Student: The target is a bacterial Up-regulated in Daf-2 domain-containing protein: MTDHTGHVKVENKWGTPIASIFLRHRRGNEESKEESTTFINIPNNEKTENMDFTYTTGAASPFDYWWIKFVTSAGVTFTCKDNFYCSVDSDDNGYVTIKLNGDDEQMYVNFSHSSGCKCSLKKE

The starting nanobody, numbered sequentially, is: EVQLVESGGGQVETGGSLRLSCQASGSTSDIDVMAWFRQRPGKEREFVATILMKNGRTTYGSSVKGRFTISRDNAKSTVYLQMNSLKPEDTAVYYCYAFTYYGNSWGQGTQVTVSS

Predicted complex (target, then binder):
Amino acid sequence: MTDHTGHVKVENKWGTPIASIFLRHRRGNEESKEESTTFINIPNNEKTENMDFTYTTGAASPFDYWWIKFVTSAGVTFTCKDNFYCSVDSDDNGYVTIKLNGDDEQMYVNFSHSSGCKCSLKKE
Amino acid sequence: EVQLVESGGGQVETGGSLRLSCQASGSTSDIDVMAWFRQRPGKEREFVATILMKNGRTTYGSSVKGRFTISRDNAKSTVYLQMNSLKPEDTAVYYCYAFTYYGNSWGQGTQVTVSS
């Protein structure tokens, strides 16, 4: 197993400005192996700065779990399920983009080489 | 759980100033962001200002930037909204909002009325 430093940003494709975004990453969904940050004031069609995180590749490596919660400029809060995972692969460059897509209300996790994942976003 | 109480609303003339306060209680160490939203008559609730509790970074809605200032007193878990150069279109119910990992909290709202 090999540890890597990854970099993740959030892209606002929701259709409205987003007032704040809380982003959390965990290895193996363990609280002791988490990174989190809060971004504020993300205009529609814009991206945040990066949050650094650690991911592990190789046999028996833990999964990468992603959790997000955000409030739109209209005060509506959206979130995803707590147990969603989408793991960065050894042939990825460690740059991850999470797209918040308003048209289908999905969170997309995109990697540089490997296939990404998607998860539903629900009003809270 | 976090409870929020707004105060400082009232009636003021165009060009005047008001200062709103929002005191948080309960699990206040869990608060990531404090914010002000407002709801103007016949409109949806809209973003006014935010402050990131970790480092004090602030942002503002375009209609209030340069006129309103959000600030905080971390020792009292309180945020303020200083509203200057008020206009009739600032008439609204102003809501305090707390954003946490565990949940979201809204205050009851405080009415601001700007007369022409």
């Amino acid at each position: 197993m090999t540890d890597h430093t990854g970099h993740v940003k959030v892209e606002n494709k929701w259709g409205t400005p987003i007032a704040s975004i809380f982003l959390r990453h965990r290895r193996g969904n363990e609280e002791s192996k988490e990174e989190s940050t809060t971004f504020i004031n993300i205009p529609n069609n814009e991206k945040t700065e990066n949050m650094d995180f650690t991911y592990t590749t190789g046999a028996a490596s833990p999964f990468d779990y992603w959790w997000i919660k955000f409030v739109t400029s209209a005060g509506v809060t959206f979130t995803c399920k707590d147990n969603f995972y989408c793991s960065v692969d050894s042939d990825d460059n460690g740059y991850v983009t999470i797209k918040l897509n308003g048209d289908d209300e999905q969170m997309y996790v995109n990697f540089s080489h490997s296939s990404g994942c998607k998860c539903s976003l629900k009003k809270e | 759980e976090v409870q929020l109480v707004e105060s400082g609303g009232g009636q003021v003339e165009t060009g005047g100033s008001l200062r709103l306060s929002c005191q948080a209680s309960g699990s206040t160490s869990d608060i990531d962001v404090m914010a002000w939203f407002r709801q103007r008559p016949g409109k949806e609730r809209e973003f006014v200002a935010t402050i990131l509790m970790k480092n004090g970074r602030t942002t503002y809605g375009s209609s209030v930037k340069g006129r309103f200032t959000i600030s905080r007193d971390n020792a009292k878990s309180t945020v303020y909204l200083q509203m200057n150069s008020l206009k009739p279109e600032d008439t609204a119910v102003y809501y305090c909002y707390a954003f946490t990992y565990y949940g979201n909290s809204w205050g009851q709202g405080t009415q601001v009325t700007v007369s022409s």

Tutor: Nothing here has been assayed; every structure and every effect on binding is a prediction.

Student: Assuming the nanobody's N104Y variant were built, would it bind better than the starting template?

Tutor: Probably not; they are predicted to be even. In CDR3, N104 hydrogen-bonds to target T77 and E124. Tyrosine rests against both and bonds to E124's backbone, apparently a fair exchange. The template stays.

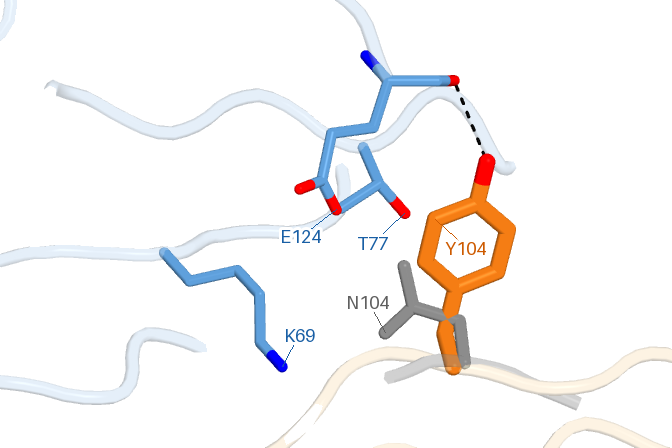
N104Y near target K69, T77 and E124, with the old side chain gray, the new one orange and target residues blue. Only one of the repeated predictions is pictured each time, with dashes for its possible hydrogen bonds; only those that persist from model to model count as bonds in the text.

Student: Assume R57F/Y101R is introduced. Is binding predicted to drop?

Tutor: No, it is predicted to rise sharply, and this design becomes the template. In CDR2, F57 keeps arginine's contact with target I40 but loses its salt bridge to E49. R101 still lies against target F22, but trades tyrosine's contacts with R24, W67 and K69 for a salt bridge to E34. A hydrophobic partner for I40 and a cation for E34 both make sense, but either substitution could be responsible.

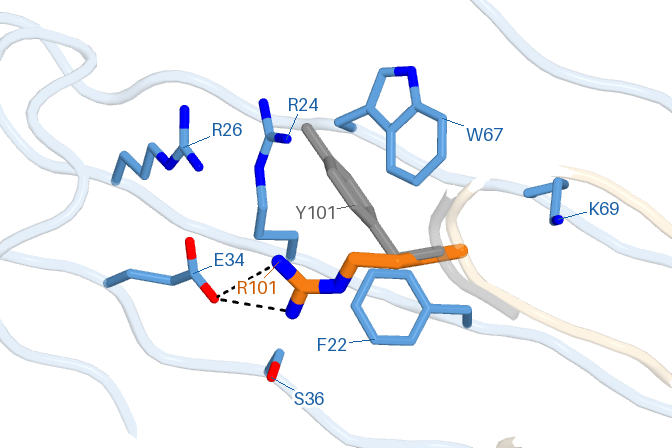
Y101R among target F22, R24, E34, W67 and K69.

Student: True or false: D32Q/Y97V is expected to bind less tightly than the template.

Tutor: True, by a wide margin, and no reliable complex emerges. D32 in CDR1 only grazes target F22 and T38, whereas Y97 in CDR3 leans on V71 and hydrogen-bonds to T77. Valine lacks that reach and hydroxyl, which makes it my suspect, though neither substitution is isolated.

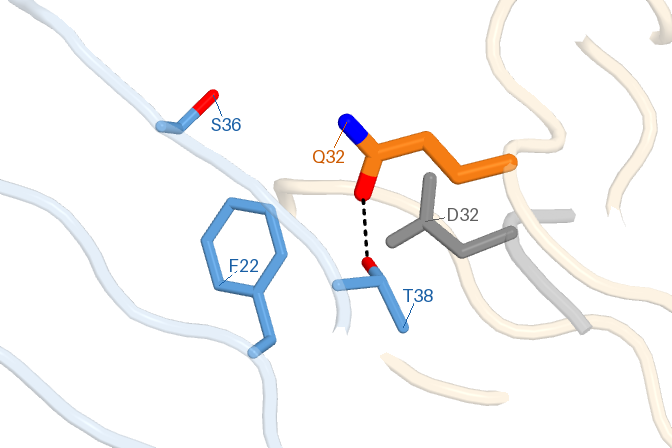
D32Q near target F22, S36 and T38.

Student: Does G103P leave predicted binding unchanged?

Tutor: No, it goes up, so proline joins the template. Glycine's backbone hydrogen bond to target K69 disappears, and proline merely brushes K69 and E124. However, the binder's Y102 backbone and N104 now both bond to K69. Proline may stiffen CDR3 in a shape that suits these neighbors.

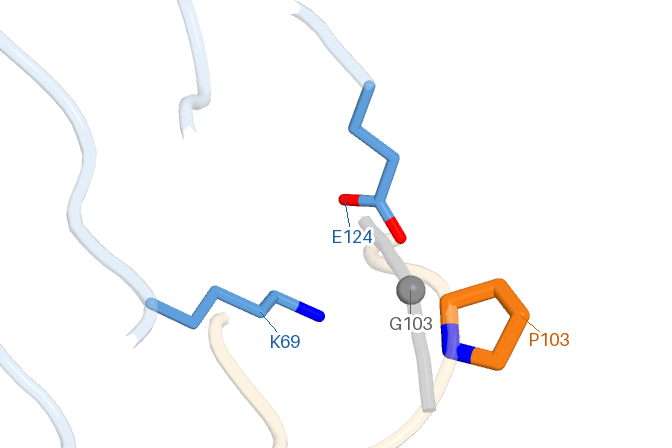
G103P beside target K69 and E124.

Student: Would R101E/N104T beat that template?

Tutor: Probably not; the prediction is a tie, so neither is kept. R101 pairs with target E34 but sits near the positive R24 and R26. Glutamate pairs with R24 instead, still touching F22, so this mixed patch seems to offer either charge a partner. T104 keeps the bond to target T77 and exchanges K69 for E124.

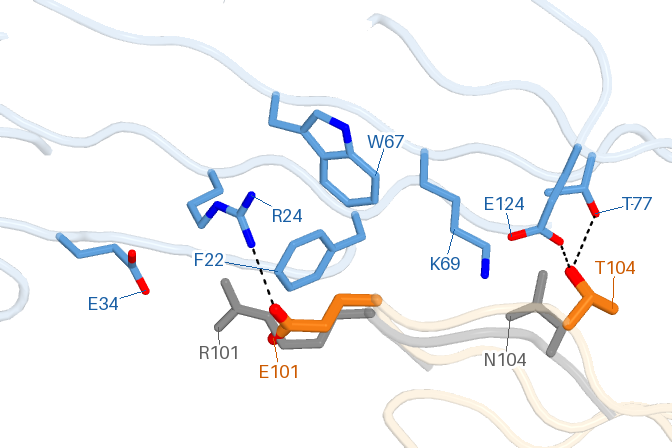
R101E/N104T with target F22, R24, E34, K69, T77 and E124.

Student: Suppose Y102K/N104D goes in. Does predicted binding fall?

Tutor: No, it stays level, and the template stands. Position 102 bonds to target K69 through its backbone, which lysine also supplies. D104 forms a salt bridge with K69 and still bonds to T77. Losses elsewhere may offset that: binder Y97 lets go of T77, and R101 of E34.

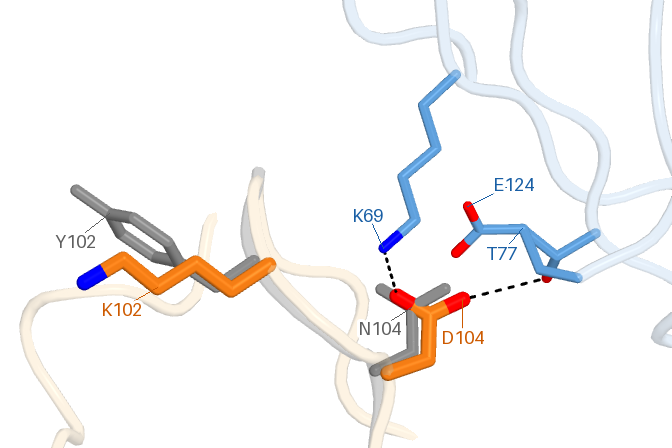
Y102K/N104D near target K69, T77 and E124.

Student: True or false: L52F/Y97R weakens predicted binding.

Tutor: True, severely, with no trustworthy binding arrangement. L52 in CDR2 normally nestles against target T38 and I40, and Y97 covers V71. Phenylalanine adds bulk, and arginine brings charge to a hydrophobic contact; either might disrupt the fit.

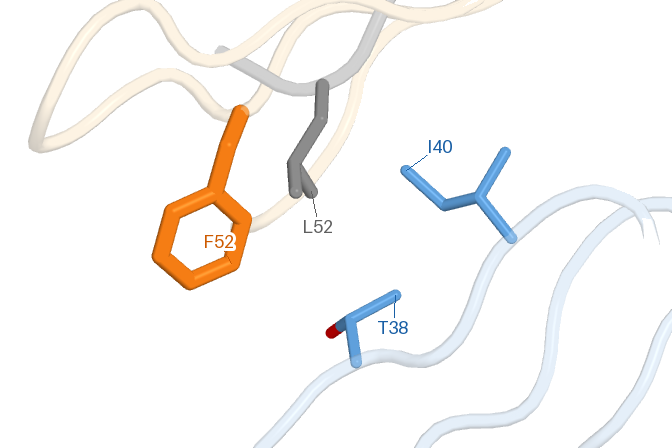
L52F beside target T38 and I40.

Student: Does F57Y leave binding as it is?

Tutor: Yes, according to the prediction, so F57 stays. Both rings lie against target I40, and the added hydroxyl finds no new partner.

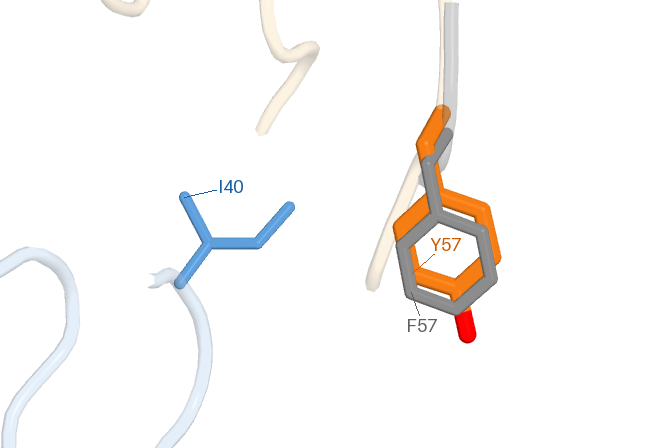
F57Y beside target I40.

Student: Assuming L52F were made alone, would it outdo the template?

Tutor: Probably not; it is predicted to fall far short. Phenylalanine still touches target T38 and I40, but the binder's V33 loses contact with I40. I infer that the ring crowds a spot where leucine and valine fit together. It could also account for the L52F/Y97R result.

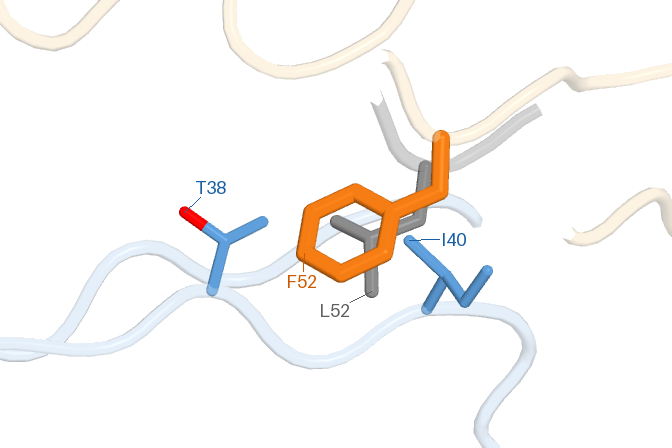
L52F against target T38 and I40.

Student: Assume F57L/Y102F is introduced. Is binding expected to drop?

Tutor: No, it is expected to hold steady, and the template is unchanged. Leucine maintains the contact with target I40, so a ring seems unnecessary at 57. F102 preserves the backbone bond to target K69. Elsewhere, binder N104 gains a hydrogen bond to E124, while D32 loses one it makes to T38 in this template.

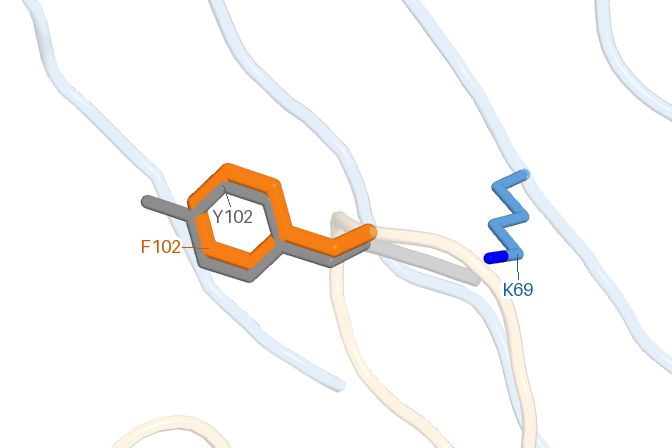
Y102F beside target K69.

Student: True or false: F99W/R101L is predicted to bind less tightly.

Tutor: True, far less, and its placement on the target is uncertain. F99 in CDR3 is surrounded by target S20, I21, F22, T38, K69, F70 and V71, so tryptophan may be too large. Leucine at 101 also cannot pair with target E34. The two effects cannot be separated here.

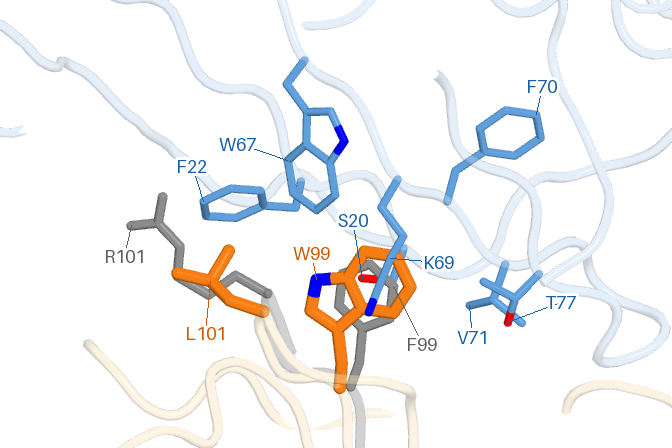
F99W/R101L with target S20, F22, W67, K69, F70 and V71.

Student: Does L52F/T59H leave predicted binding unchanged?

Tutor: No, it goes down steeply. F52 still meets target T38 and I40. T59 in CDR2 touches target I40 and N41; histidine gains a hydrogen bond to N41 but leaves I40. Since L52F alone is so costly, we learn only that histidine doesn't rescue it.

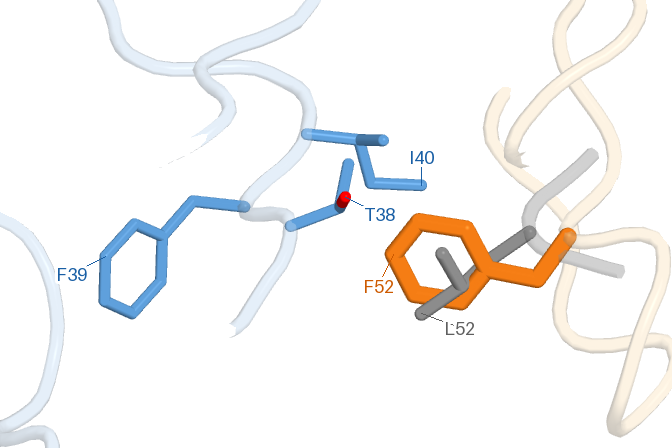
L52F near target T38, F39 and I40.

Student: Would an R101F variant bind better than the template?

Tutor: Probably not; it is predicted to be much weaker. The ring lies against target F22, R24 and W67, much as the original tyrosine does, but the E34 salt bridge is gone. The binder's framework F37 also loses contact with target S73. With glutamate tolerated in R101E/N104T, I infer that this position benefits more from a charge pair than from extra packing.

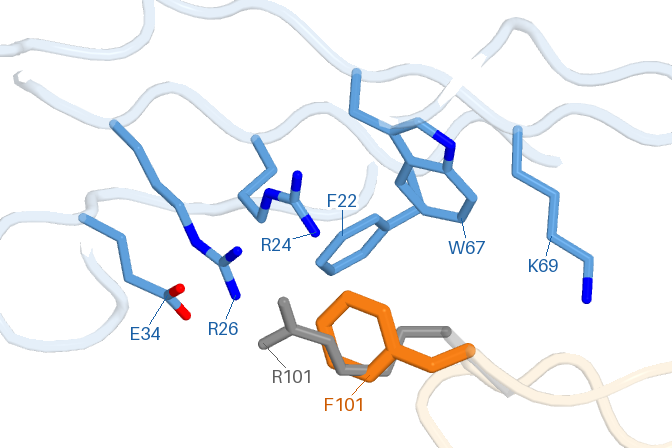
R101F among target F22, R24, R26, E34 and W67.

Student: Suppose we introduce T59I/Y102W. Does predicted binding drop?

Tutor: Yes, heavily. Yet I59 still touches target I40 and N41, and W102 keeps the backbone bond to K69. The contacts don't explain the loss or show which substitution causes it.

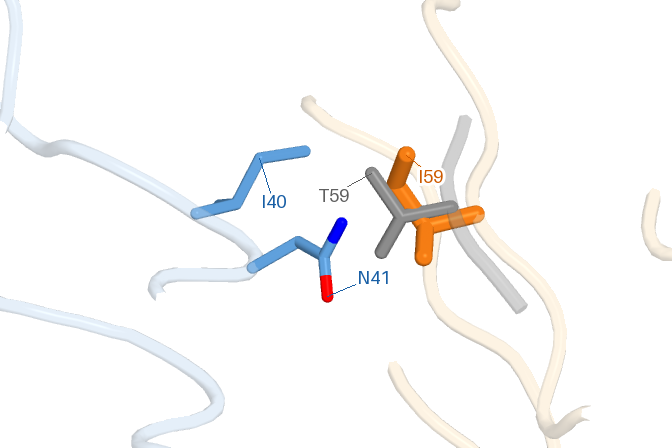
T59I beside target I40 and N41.

Student: True or false: D32L/N104D is expected to bind less tightly than the template.

Tutor: False; it is predicted to bind more tightly and becomes the template. Position 32 gives up its hydrogen bond and contact with target T38, and leucine settles against the hydrophobic F22. D104 turns a hydrogen bond with target K69 into a salt bridge and retains T77, despite the nearby negative E124. Binder Y97 loses its bond to T77. N104D also appears in a tied design, which hints that leucine helps, but the partner substitution differs there, so credit stays with the pair.

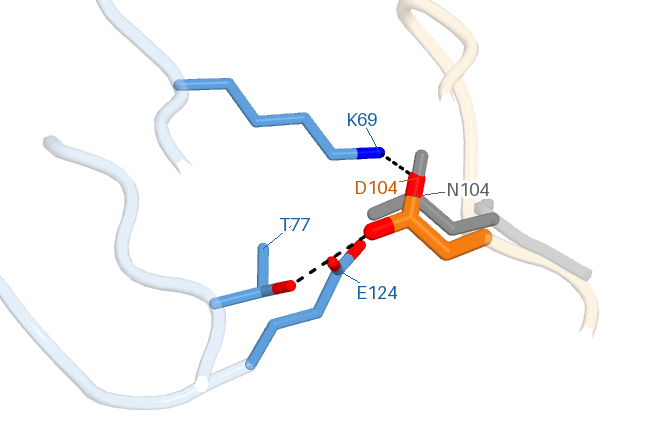
N104D among target K69, T77 and E124.

Student: Does Y97R/R101D leave binding unchanged?

Tutor: No, predicted binding falls sharply, with no dependable complex. Arginine replaces the ring on target V71, while aspartate cannot keep the salt bridge to E34 and may be too short to copy glutamate's pairing with R24. Every design replacing Y97 fares badly, though always with a second substitution.

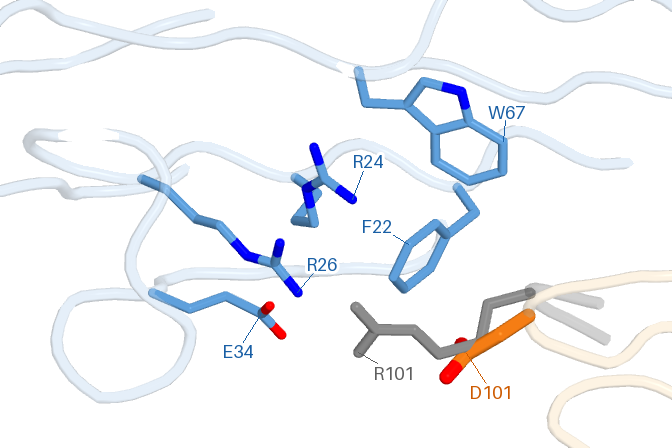
R101D laid onto the template's pose, near target F22, R24, R26 and E34.

Student: Assuming V33I were built, would it beat the template?

Tutor: Probably not; it is predicted to fall short. V33 in CDR1 touches target I40, and isoleucine reaches T38 as well. The added contact doesn't explain a loss, though the extra carbon may crowd the patch shared with binder L52. Valine stays.

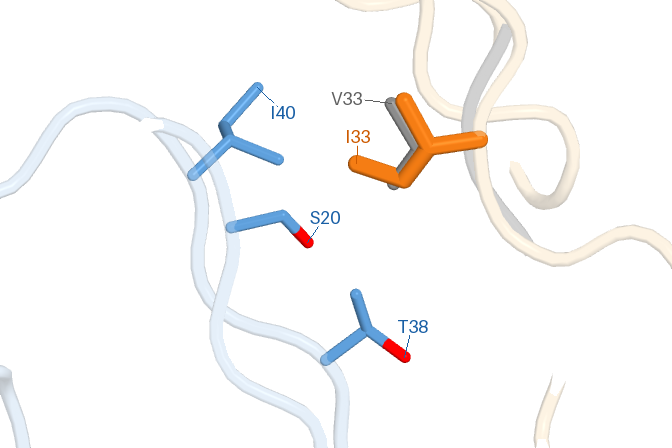
V33I near target S20, T38 and I40.

Student: Which design comes out best overall?

Tutor: The one carrying D32L/R57F/Y101R/G103P/N104D, with a confidently modelled interface and far better predicted binding than the start: EVQLVESGGGQVETGGSLRLSCQASGSTSDILVMAWFRQRPGKEREFVATILMKNGFTTYGSSVKGRFTISRDNAKSTVYLQMNSLKPEDTAVYYCYAFTRYPDSWGQGTQVTVSS

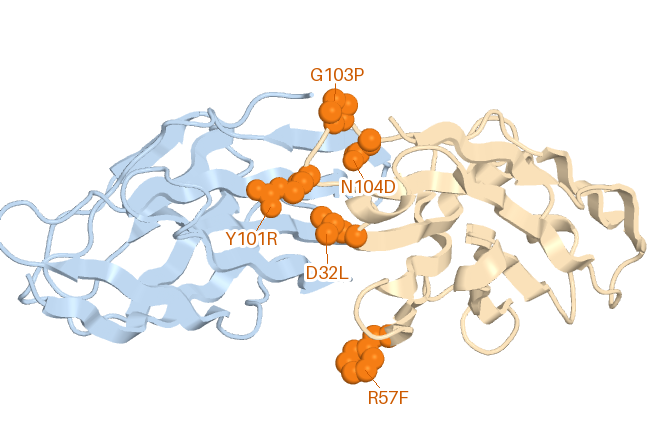
The final complex, with the target pale blue, the binder pale orange and side chains that differ from the start as orange spheres.

Student: So what does this target want from a binder?

Tutor: The predictions favor hydrophobic side chains of the right size against its strands. Binder F99 sits centrally among target F22, K69, F70 and V71, with Y97 on V71 and L32 on F22. V33, L52 and T59 gather around target I40, while framework F37, F47 and W106 hold the S73 to G75 turn.

They also favor a long charged residue at binder 101, such as arginine pairing with target E34. Target K69 takes backbone hydrogen bonds from binder 100 and 102, apparently helped by proline at 103, and a salt bridge from D104. Positions 57 and 104 tolerate several side chains.

The predictions argue against extra bulk at 33 or 52 and phenylalanine at 101. Replacing Y97, enlarging F99 and introducing T59I or Y102W also look risky, although that evidence comes only from paired substitutions.